# Substitutions in an antibody against a ribosome-associated protein

The target is a bacterial ribosome-associated protein, or possibly one domain of it. The site spans a strand, helices and loops, mixing hydrophobic and charged side chains.

Target sequence: MLIIDFELRGDFITLDRLLKATGLADSGGEAKAMVAAGKVQVDGQDELRKTCKVRAGQVVAVHGTRVRICAAREPAGA

Starting antibody Fv: VH: QVQLVQSGAEVKKPGASVKVSCKAFGYTRTFSRNHWVRQAPGQGLEWVGWINTTIGDTRYAQKFQGRVTMTRDTSISTAYMELSRLRSDDTAVYYCARSYGSSMDTLDSWGQGTMVTVSS VL: DIQMTQSPSSVSASVGDRVTIACQASQYIEDYLNWYQQRPGKAPQLLIYAADNLQSGVPSRFSGSGSGTDFTLTINSLQPEDFATYYCQQSDSNSWTFGGGTKLEIK

Predicted structure:
């Protein structure tokens, strides 16, 4: 099982973009198809909304991979 | 705010190999990809590929399959691109650039570029 | 690979002009389209992401539009520092491609 700690840039990322960004989908179209097919869970529940907003503290699961959504880290000092 | 610093200019003969380094300063522990983009003199940008600096997997443009190898050393926050069997049309500036987190599909941090000249 | 066609390849314009640069993808890429600015002798810089989102620190005279296959970068009230080459780039596939570039020259 692969666990990815995924850092947000802002307040959220949409589910389809997350799947593409992590490489779980090879394109935006594939990401949307995966969600529509019920292959993706958010916080343990099937999510069918392709552009569902995912926020810090949530977990997205696809098959054997779990993506833990993290808030953006504080920047290092100058 | 990641700074990327690349190794110095290289001059090579046809048939040789070159290995360019790209050291990251700042936030280097985020799930990220280190990309390589080249630009021949007076020409446009050409994507070479990426390496995921966290898990080490790679993706190369088809044009470079079999000639390029991308590696990284996480202990010193450095990514490498090695291009083999060089020919004169490989003469270019080679940039490293990063994508990470929710910005994974953009290149918003770039190195200064490394000039690689291939001549007889 | 997805081919990215930019037009025009170069354009001359005066300070204060409105300039429009086009980018066309060979297949549907939704809004997975970025614009970069490259000043002479410098590395490229991200200008616009996801077709129409302005990167932090980029002046508001820059804007992007389009989706699917046809995209446009617009510079309103052209400034001397906008003399540069502009590239579109698709990020829909995991094999990224850039357009051929549009060189903007100030009259």
């Amino acid at each position: 099982m692969l666990i990815i700690d995924f850092e947000l840039r802002g307040d959220f990322i949409t589910l389809d973009r997350l799947l593409k960004a992590t490489g779980l989908a090879d394109s935006g179209g594939e990401a949307k198809a995966m969600v529509a097919a019920g292959k993706v869970q958010v916080d343990g529940q099937d999510e069918l909304r392709k552009t569902c907003k995912v926020r810090a503290g949530q977990v997205v699961a696809v098959h054997g991979t779990r993506v833990r959504i993290c808030a953006a880290r504080e920047p290092a000092g100058a | 705010q990641v700074q990327l610093v690349q190794s110095g200019a290289e001059v090579k003969k046809p048939g040789a190999s070159v290995k360019v380094s790209c050291k990251a300063f700042g936030y280097t522990r985020t799930f990220s990809r280190n990309h390589w983009v080249r630009q021949a003199p007076g020409q446009g940008l050409e994507w070479v590929g990426w390496i995921n600096t966290t898990i080490g997997d790679t993706r190369y443009a088809q044009k470079f399959q079999g000639r390029v190898t991308m590696t990284r050393d996480t202990s010193i926050s450095t990514a490498y691109m090695e291009l083999s069997r060089l020919r004169s049309d490989d003469t270019a500036v080679y940039y490293c650039a990063r994508s990470y987190g929710s910005s994974m599909d953009t290149l918003d941090s770039w190195g200064q570029g490394t000039m690689v000249t291939v001549s007889s | 690979d997805i081919q990215m066609t930019q037009s025009p390849s170069s354009v001359s314009a005066s300070v204060g002009d409105r300039v429009t640069i086009a980018c066309q993808a060979s297949q549907y890429i939704e809004d997975y389209l970025n614009w970069y600015q490259q000043r002479p002798g410098k590395a490229p810089q991200l200008l616009i992401y996801a077709a129409d989102n302005l990167q932090s620190g980029v002046p508001s005279r820059f804007s992007g539009s389009g989706s699917g296959t046809d995209f446009t970068l617009t510079i309103n009230s052209l400034q001397p520092e906008d003399f540069a080459t502009y590239y579109c780039q698709q990020s829909d596939s995991n094999s990224w491609t850039f357009g051929g570039g549009t060189k903007l020259e100030i009259k």

Binder residues are marked HC (heavy chain) or LC (light chain), and unmarked residues belong to the target. Numbering runs sequentially along each chain. All structures and binding outcomes here are computed, and none is measured. Each mutant is built on the running best, initially the starting design.

## Mutant 1

HC S102, in CDR-H3, lies against F6, L8 and R9 and hydrogen-bonds to the target backbone. In CDR-L3, the LC S91 backbone bonds to K20. Is the HC S102H, LC S91D mutant predicted to bind more tightly than the running best?

Prediction: No, binding is weaker. No reliable pose emerges, but histidine may be too bulky for the serine's niche.

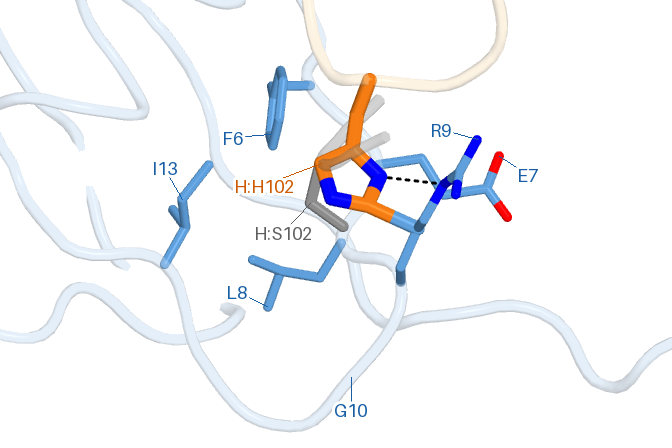
HC S102H near target F6, L8 and R9, with the old side chain gray, the new one orange and target residues blue. Here and below, any dashes link polar atoms that lie close in one sampled model; some don't hold up in repeat predictions, and the text doesn't count them.

## Mutant 2

In CDR-H3, HC M104 rests on A21 and HC T106 grazes R9, while LC S91 bonds to K20. Do HC M104F, HC T106E and LC S91Q weaken predicted binding?

Prediction: Yes, it is weaker. The pose is uncertain. All three side chains grow, so crowding is plausible.

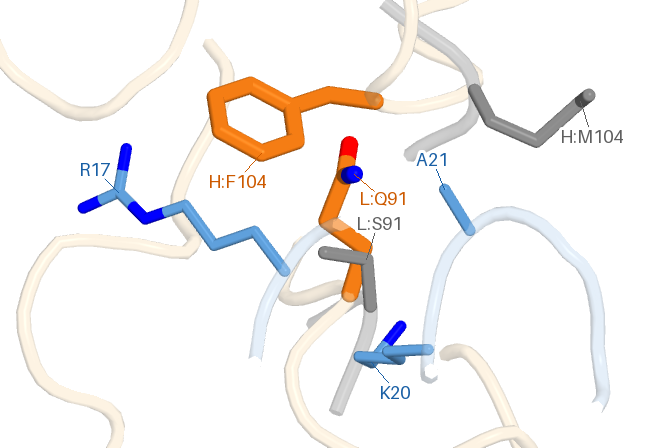
LC S91Q and HC M104F near target R17, K20 and A21.

## Mutant 3

In CDR-H1, HC R29 brushes R73 and HC T30 contacts E7. HC S102 sits against F6, L8 and R9. Do HC R29Q, HC T30N and HC S102K raise, lower or preserve modelled binding?

Prediction: They lower it sharply. No dependable contacts can be read, though lysine beside R9 could add both bulk and repulsion.

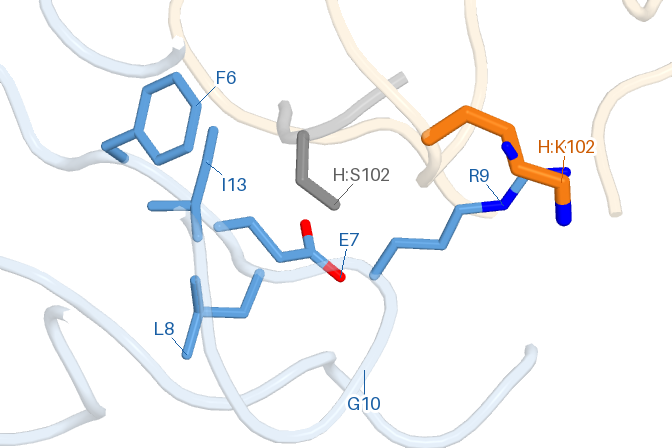
HC S102K, overlaid on the earlier pose, near target F6, L8 and R9.

## Mutant 4

HC R33 hydrogen-bonds to the A21 backbone, and HC G101 skims F6, E7 and A21. LC E30, in CDR-L1, pairs with K32 near the like-charged D16. What is the expected consequence of HC R33Q, HC G101I and LC E30D?

Prediction: Reduced binding. The complex is poorly defined. Isoleucine may not fit where glycine approaches the target.

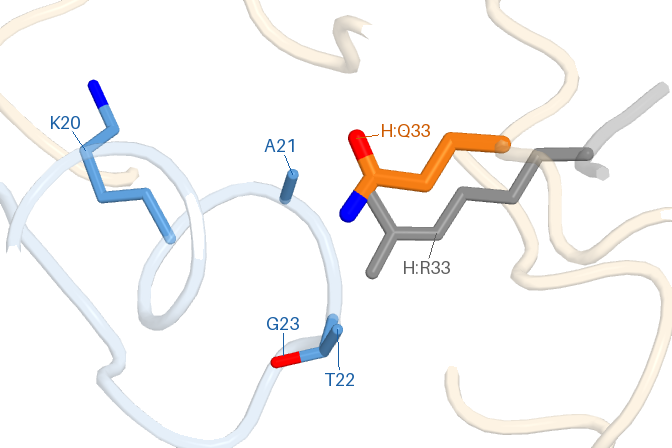
HC R33Q near target K20, A21 and T22.

## Mutant 5

HC T30 touches E7, and LC E30 forms a salt bridge with K32. Are HC T30I and LC E30L expected to tighten binding?

Prediction: No, binding is weaker. The placement is unreliable, but leucine cannot form a salt bridge, which may contribute.

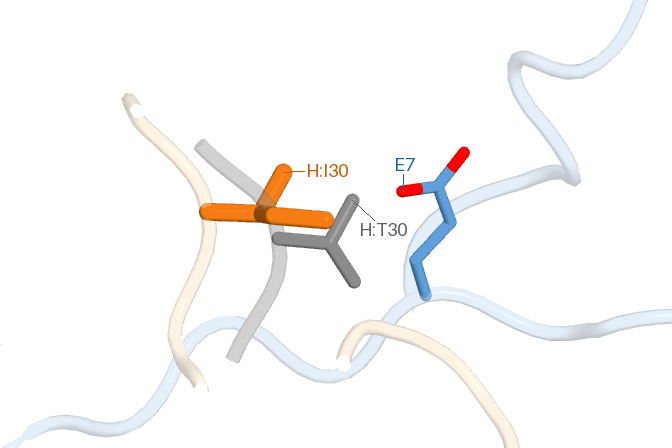
HC T30I beside target E7.

## Mutant 6

HC R29 lightly contacts R73, while LC N94, in CDR-L3, hydrogen-bonds to D26. Do HC R29P and LC N94R make a weaker predicted binder?

Prediction: No, a stronger one, and both are kept. The new residues make only glancing contacts, but HC Y27 and the HC T30 backbone gain hydrogen bonds to E7, and HC Y100 to R9. Bonds from HC S102 to E7 and HC S103 to R9 disappear. Proline may stiffen CDR-H1 and arginine may complement the acidic D26, though their effects are not separated.

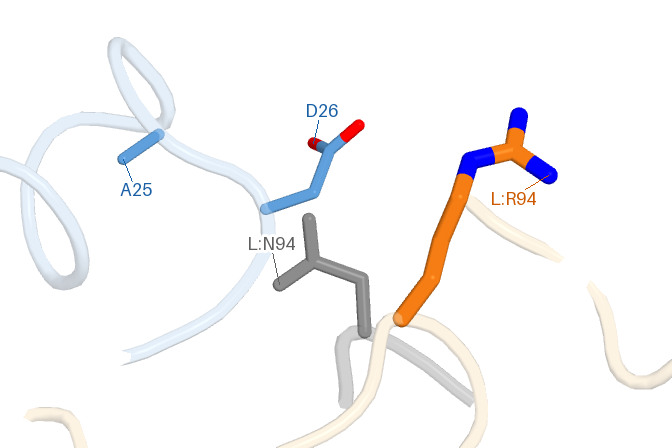
LC N94R near target A25 and D26.

## Mutant 7

HC N34, in CDR-H1, has no lasting target contact. HC D108, in CDR-H3, forms a salt bridge with R9. Do HC N34D and HC D108T raise, lower or preserve computed binding?

Prediction: They lower it greatly. No trustworthy pose results, possibly because R9 loses its charge partner.

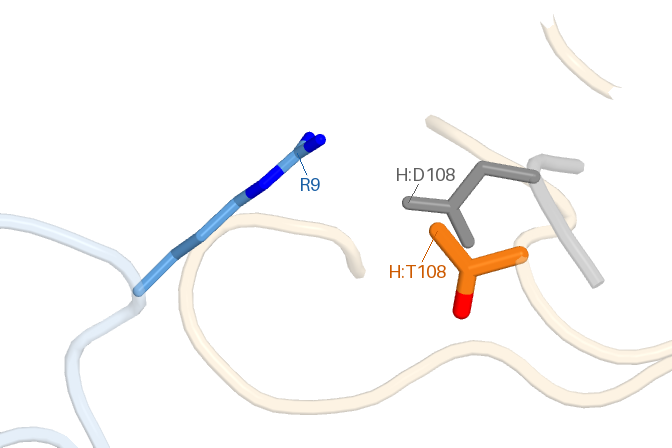
HC D108T beside target R9.

## Mutant 8

HC P29 grazes E7 and R73, and HC F31 nestles against I4, F6 and T22. Framework residue LC Y49 makes no consistent contact. How are HC P29L, HC F31H and LC Y49G expected to affect binding?

Prediction: Binding is much reduced. The pose is unresolved. Histidine may cover the hydrophobic patch poorly, and the other substitutions may loosen the loops.

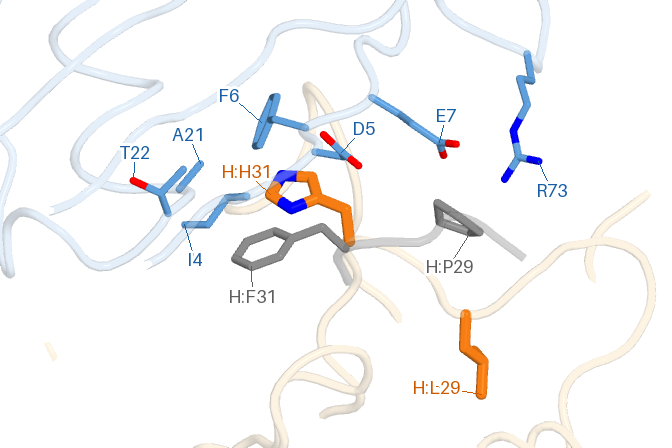
HC F31H and HC P29L, overlaid on the earlier pose, near target I4, F6, E7 and T22.

## Mutant 9

The HC T30 backbone bonds to E7, and HC Y100, in CDR-H3, hydrogen-bonds to R9 and E74. Do HC T30I and HC Y100F tighten predicted binding?

Prediction: No, it weakens. HC I30 meets D5, while HC F100 loses steady contact. HC S103 regains its R9 bond, but HC S102 loses one to the F12 backbone. The missing polar contacts probably outweigh the gains.

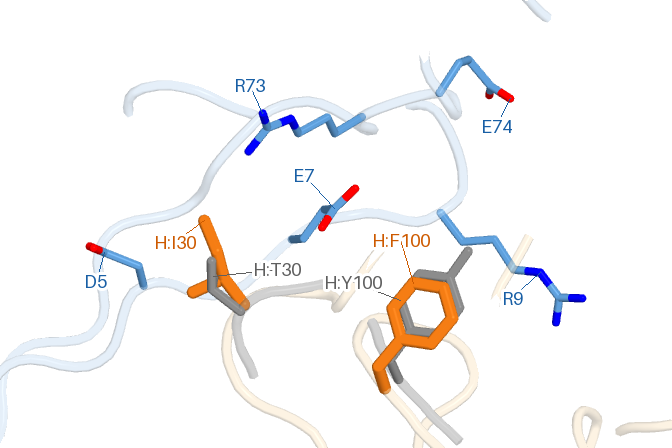
HC T30I and HC Y100F near target D5, E7, R9 and E74.

## Mutant 10

HC P29 skims E7 and R73, and LC D92, in CDR-L3, hydrogen-bonds to the G28 backbone. Do HC P29S and LC D92Y weaken modelled binding?

Prediction: Yes, it is weaker. HC S29 has no stable contact, and LC Y92 only brushes K20 and D26. Again HC S103 gains its R9 bond and HC S102 loses its F12 bond. Losing the G28 bond or proline's rigidity could be responsible.

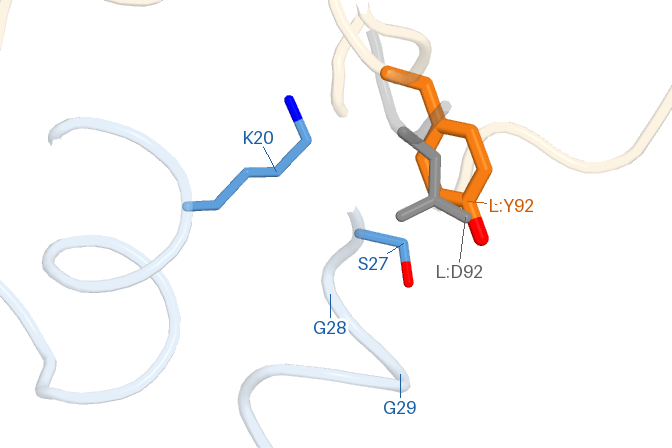
LC D92Y near target K20, S27 and G28.

## Mutant 11

HC G101 lightly touches F6, E7, R9, I13 and A21. HC D108 pairs with R9, and LC R94 grazes D26. Do HC G101A, HC D108T and LC R94F raise, lower or preserve predicted binding?

Prediction: They lower it steeply, leaving no credible pose. Both mutants containing HC D108T fare badly, which implicates the R9 salt bridge without isolating it.

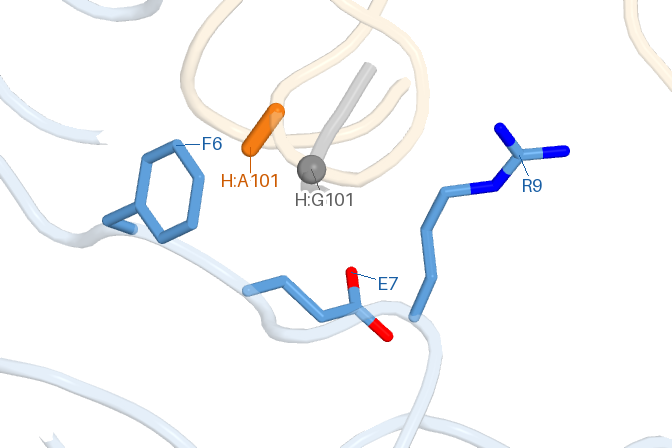
HC G101A near target F6, E7 and R9.

## Mutant 12

HC T30 bonds through its backbone to E7, and LC D92 bonds to G28. What do HC T30I and LC D92L mean for computed binding?

Prediction: Greatly reduced binding. The geometry is uncertain, but leucine's side chain cannot accept a hydrogen bond. HC T30I also appears only in losing mutants, so either may matter.

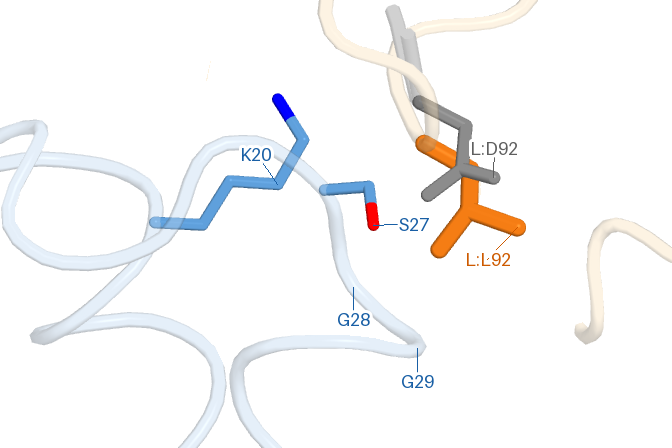
LC D92L near target K20, G28 and G29.

## Mutant 13

HC F31 covers I4, F6 and T22, while HC T54, in CDR-H2, has no persistent contact. LC E30 pairs with K32 near D16. Do HC F31Y, HC T54N and LC E30D tighten predicted binding?

Prediction: Yes, and all three carry forward. HC Y31 keeps the packing and bonds to the T22 backbone, while HC N54 stays unengaged. The shorter LC D30 retains K32 and probably eases repulsion from D16. HC R33 adds contacts with K20 and A21, and HC M104 with F6, although HC T30 loses its E7 bond. No single substitution can take the credit.

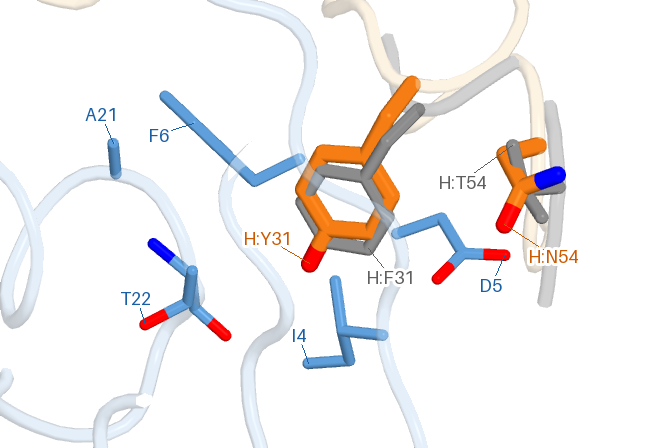
HC F31Y and HC T54N with target I4, F6 and T22.

## Mutant 14

LC D92 hydrogen-bonds to G28 through both backbone and side chain, and LC S93 brushes D26 and S27. Do LC D92Y and LC S93T weaken expected binding?

Prediction: Yes, it is weaker. LC Y92 keeps the backbone bond, rests on G28 and bonds to G29, while LC T93 touches what serine did. These contacts do not readily explain the decline.

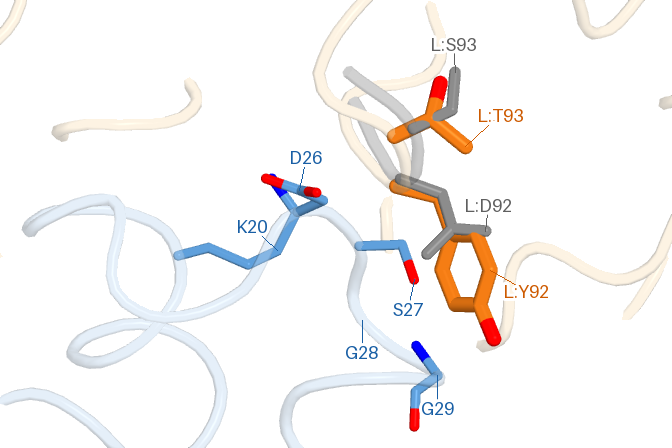
LC D92Y and LC S93T near target D26, S27, G28 and G29.

## Mutant 15

HC R33, in CDR-H1, bonds to the K20 and A21 backbones. HC Y100 lies against R9 and hydrogen-bonds to it. Do HC R33K and HC Y100W raise, lower or preserve modelled binding?

Prediction: They raise it, and both are kept. HC K33 retains only the A21 bond, and HC W100 only the R9 packing. HC D105 gains a K20 salt bridge and packing against R17, and the LC D31 backbone bonds to R17. These additions may help, as may a cation–π interaction between tryptophan and R9.

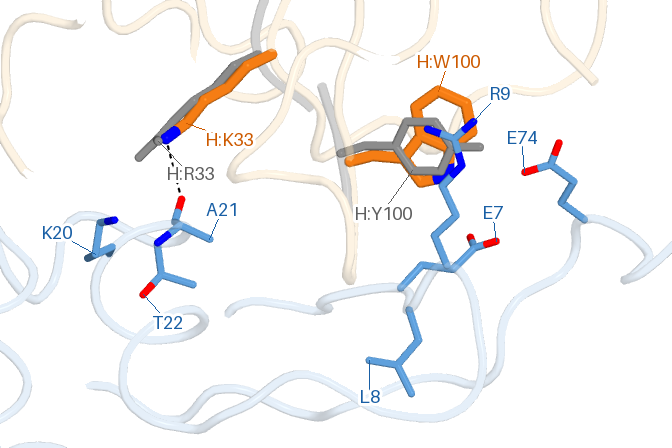
HC R33K and HC Y100W near target R9, K20 and A21.

## Mutant 16

HC P29 now rests on E7, and HC Y31 on I4, F6 and T22. What is the expected consequence of HC P29R and HC Y31I?

Prediction: Much weaker binding, with no convincing pose. As in mutant 8, replacing both the proline and this large ring may unsettle CDR-H1.

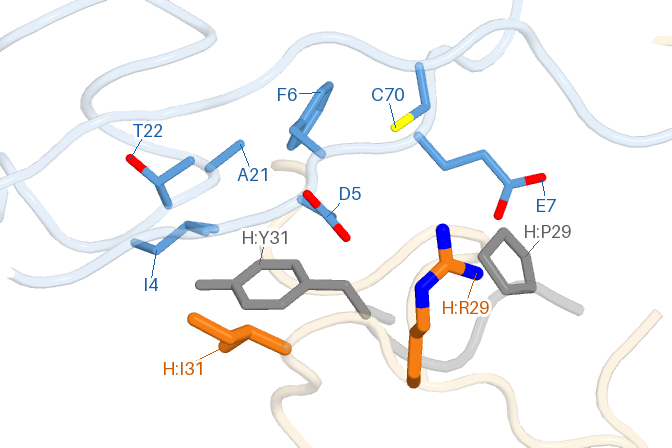
HC Y31I and HC P29R near target I4, F6, E7 and T22.

## What this target wants

The best design is mutant 15, predicted to bind far better than the start. It carries HC R29P, HC F31Y, HC R33K, HC T54N, HC Y100W, LC E30D and LC N94R.

Final sequence: VH: QVQLVQSGAEVKKPGASVKVSCKAFGYTPTYSKNHWVRQAPGQGLEWVGWINTNIGDTRYAQKFQGRVTMTRDTSISTAYMELSRLRSDDTAVYYCARSWGSSMDTLDSWGQGTMVTVSS VL: DIQMTQSPSSVSASVGDRVTIACQASQYIDDYLNWYQQRPGKAPQLLIYAADNLQSGVPSRFSGSGSGTDFTLTINSLQPEDFATYYCQQSDSRSWTFGGGTKLEIK

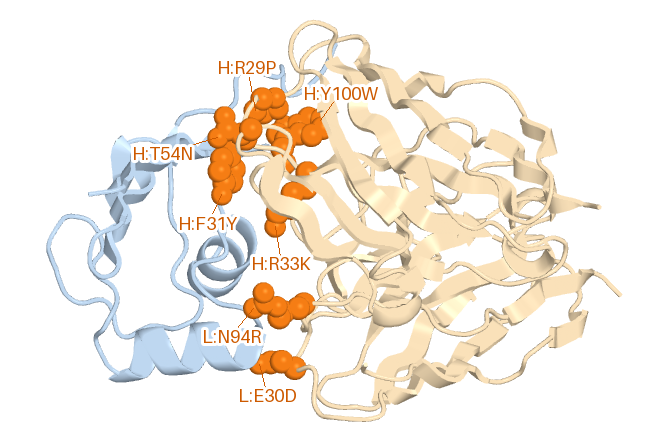
The final complex, with the target pale blue, the binder pale orange and side chains that differ from the start as orange spheres.

Every mutant combines substitutions, so individual preferences are inferences. The predictions favor surrounding R9 with an acid at HC 108, a small serine at HC 102, and tryptophan or tyrosine at HC 100. They favor tyrosine or phenylalanine at HC 31 over I4, F6 and T22, proline at HC 29, and a basic hydrogen-bond donor at HC 33 for the A21 backbone.

Polar partners complete the modelled interface: HC D105 meets R17 and K20, LC D31 meets R17, LC D30 meets K32, LC R94 meets D26, and LC D92 holds the G28 backbone.

The predictions argue against removing these acids, enlarging HC G101, HC S102 or LC S91, and placing isoleucine at HC 30.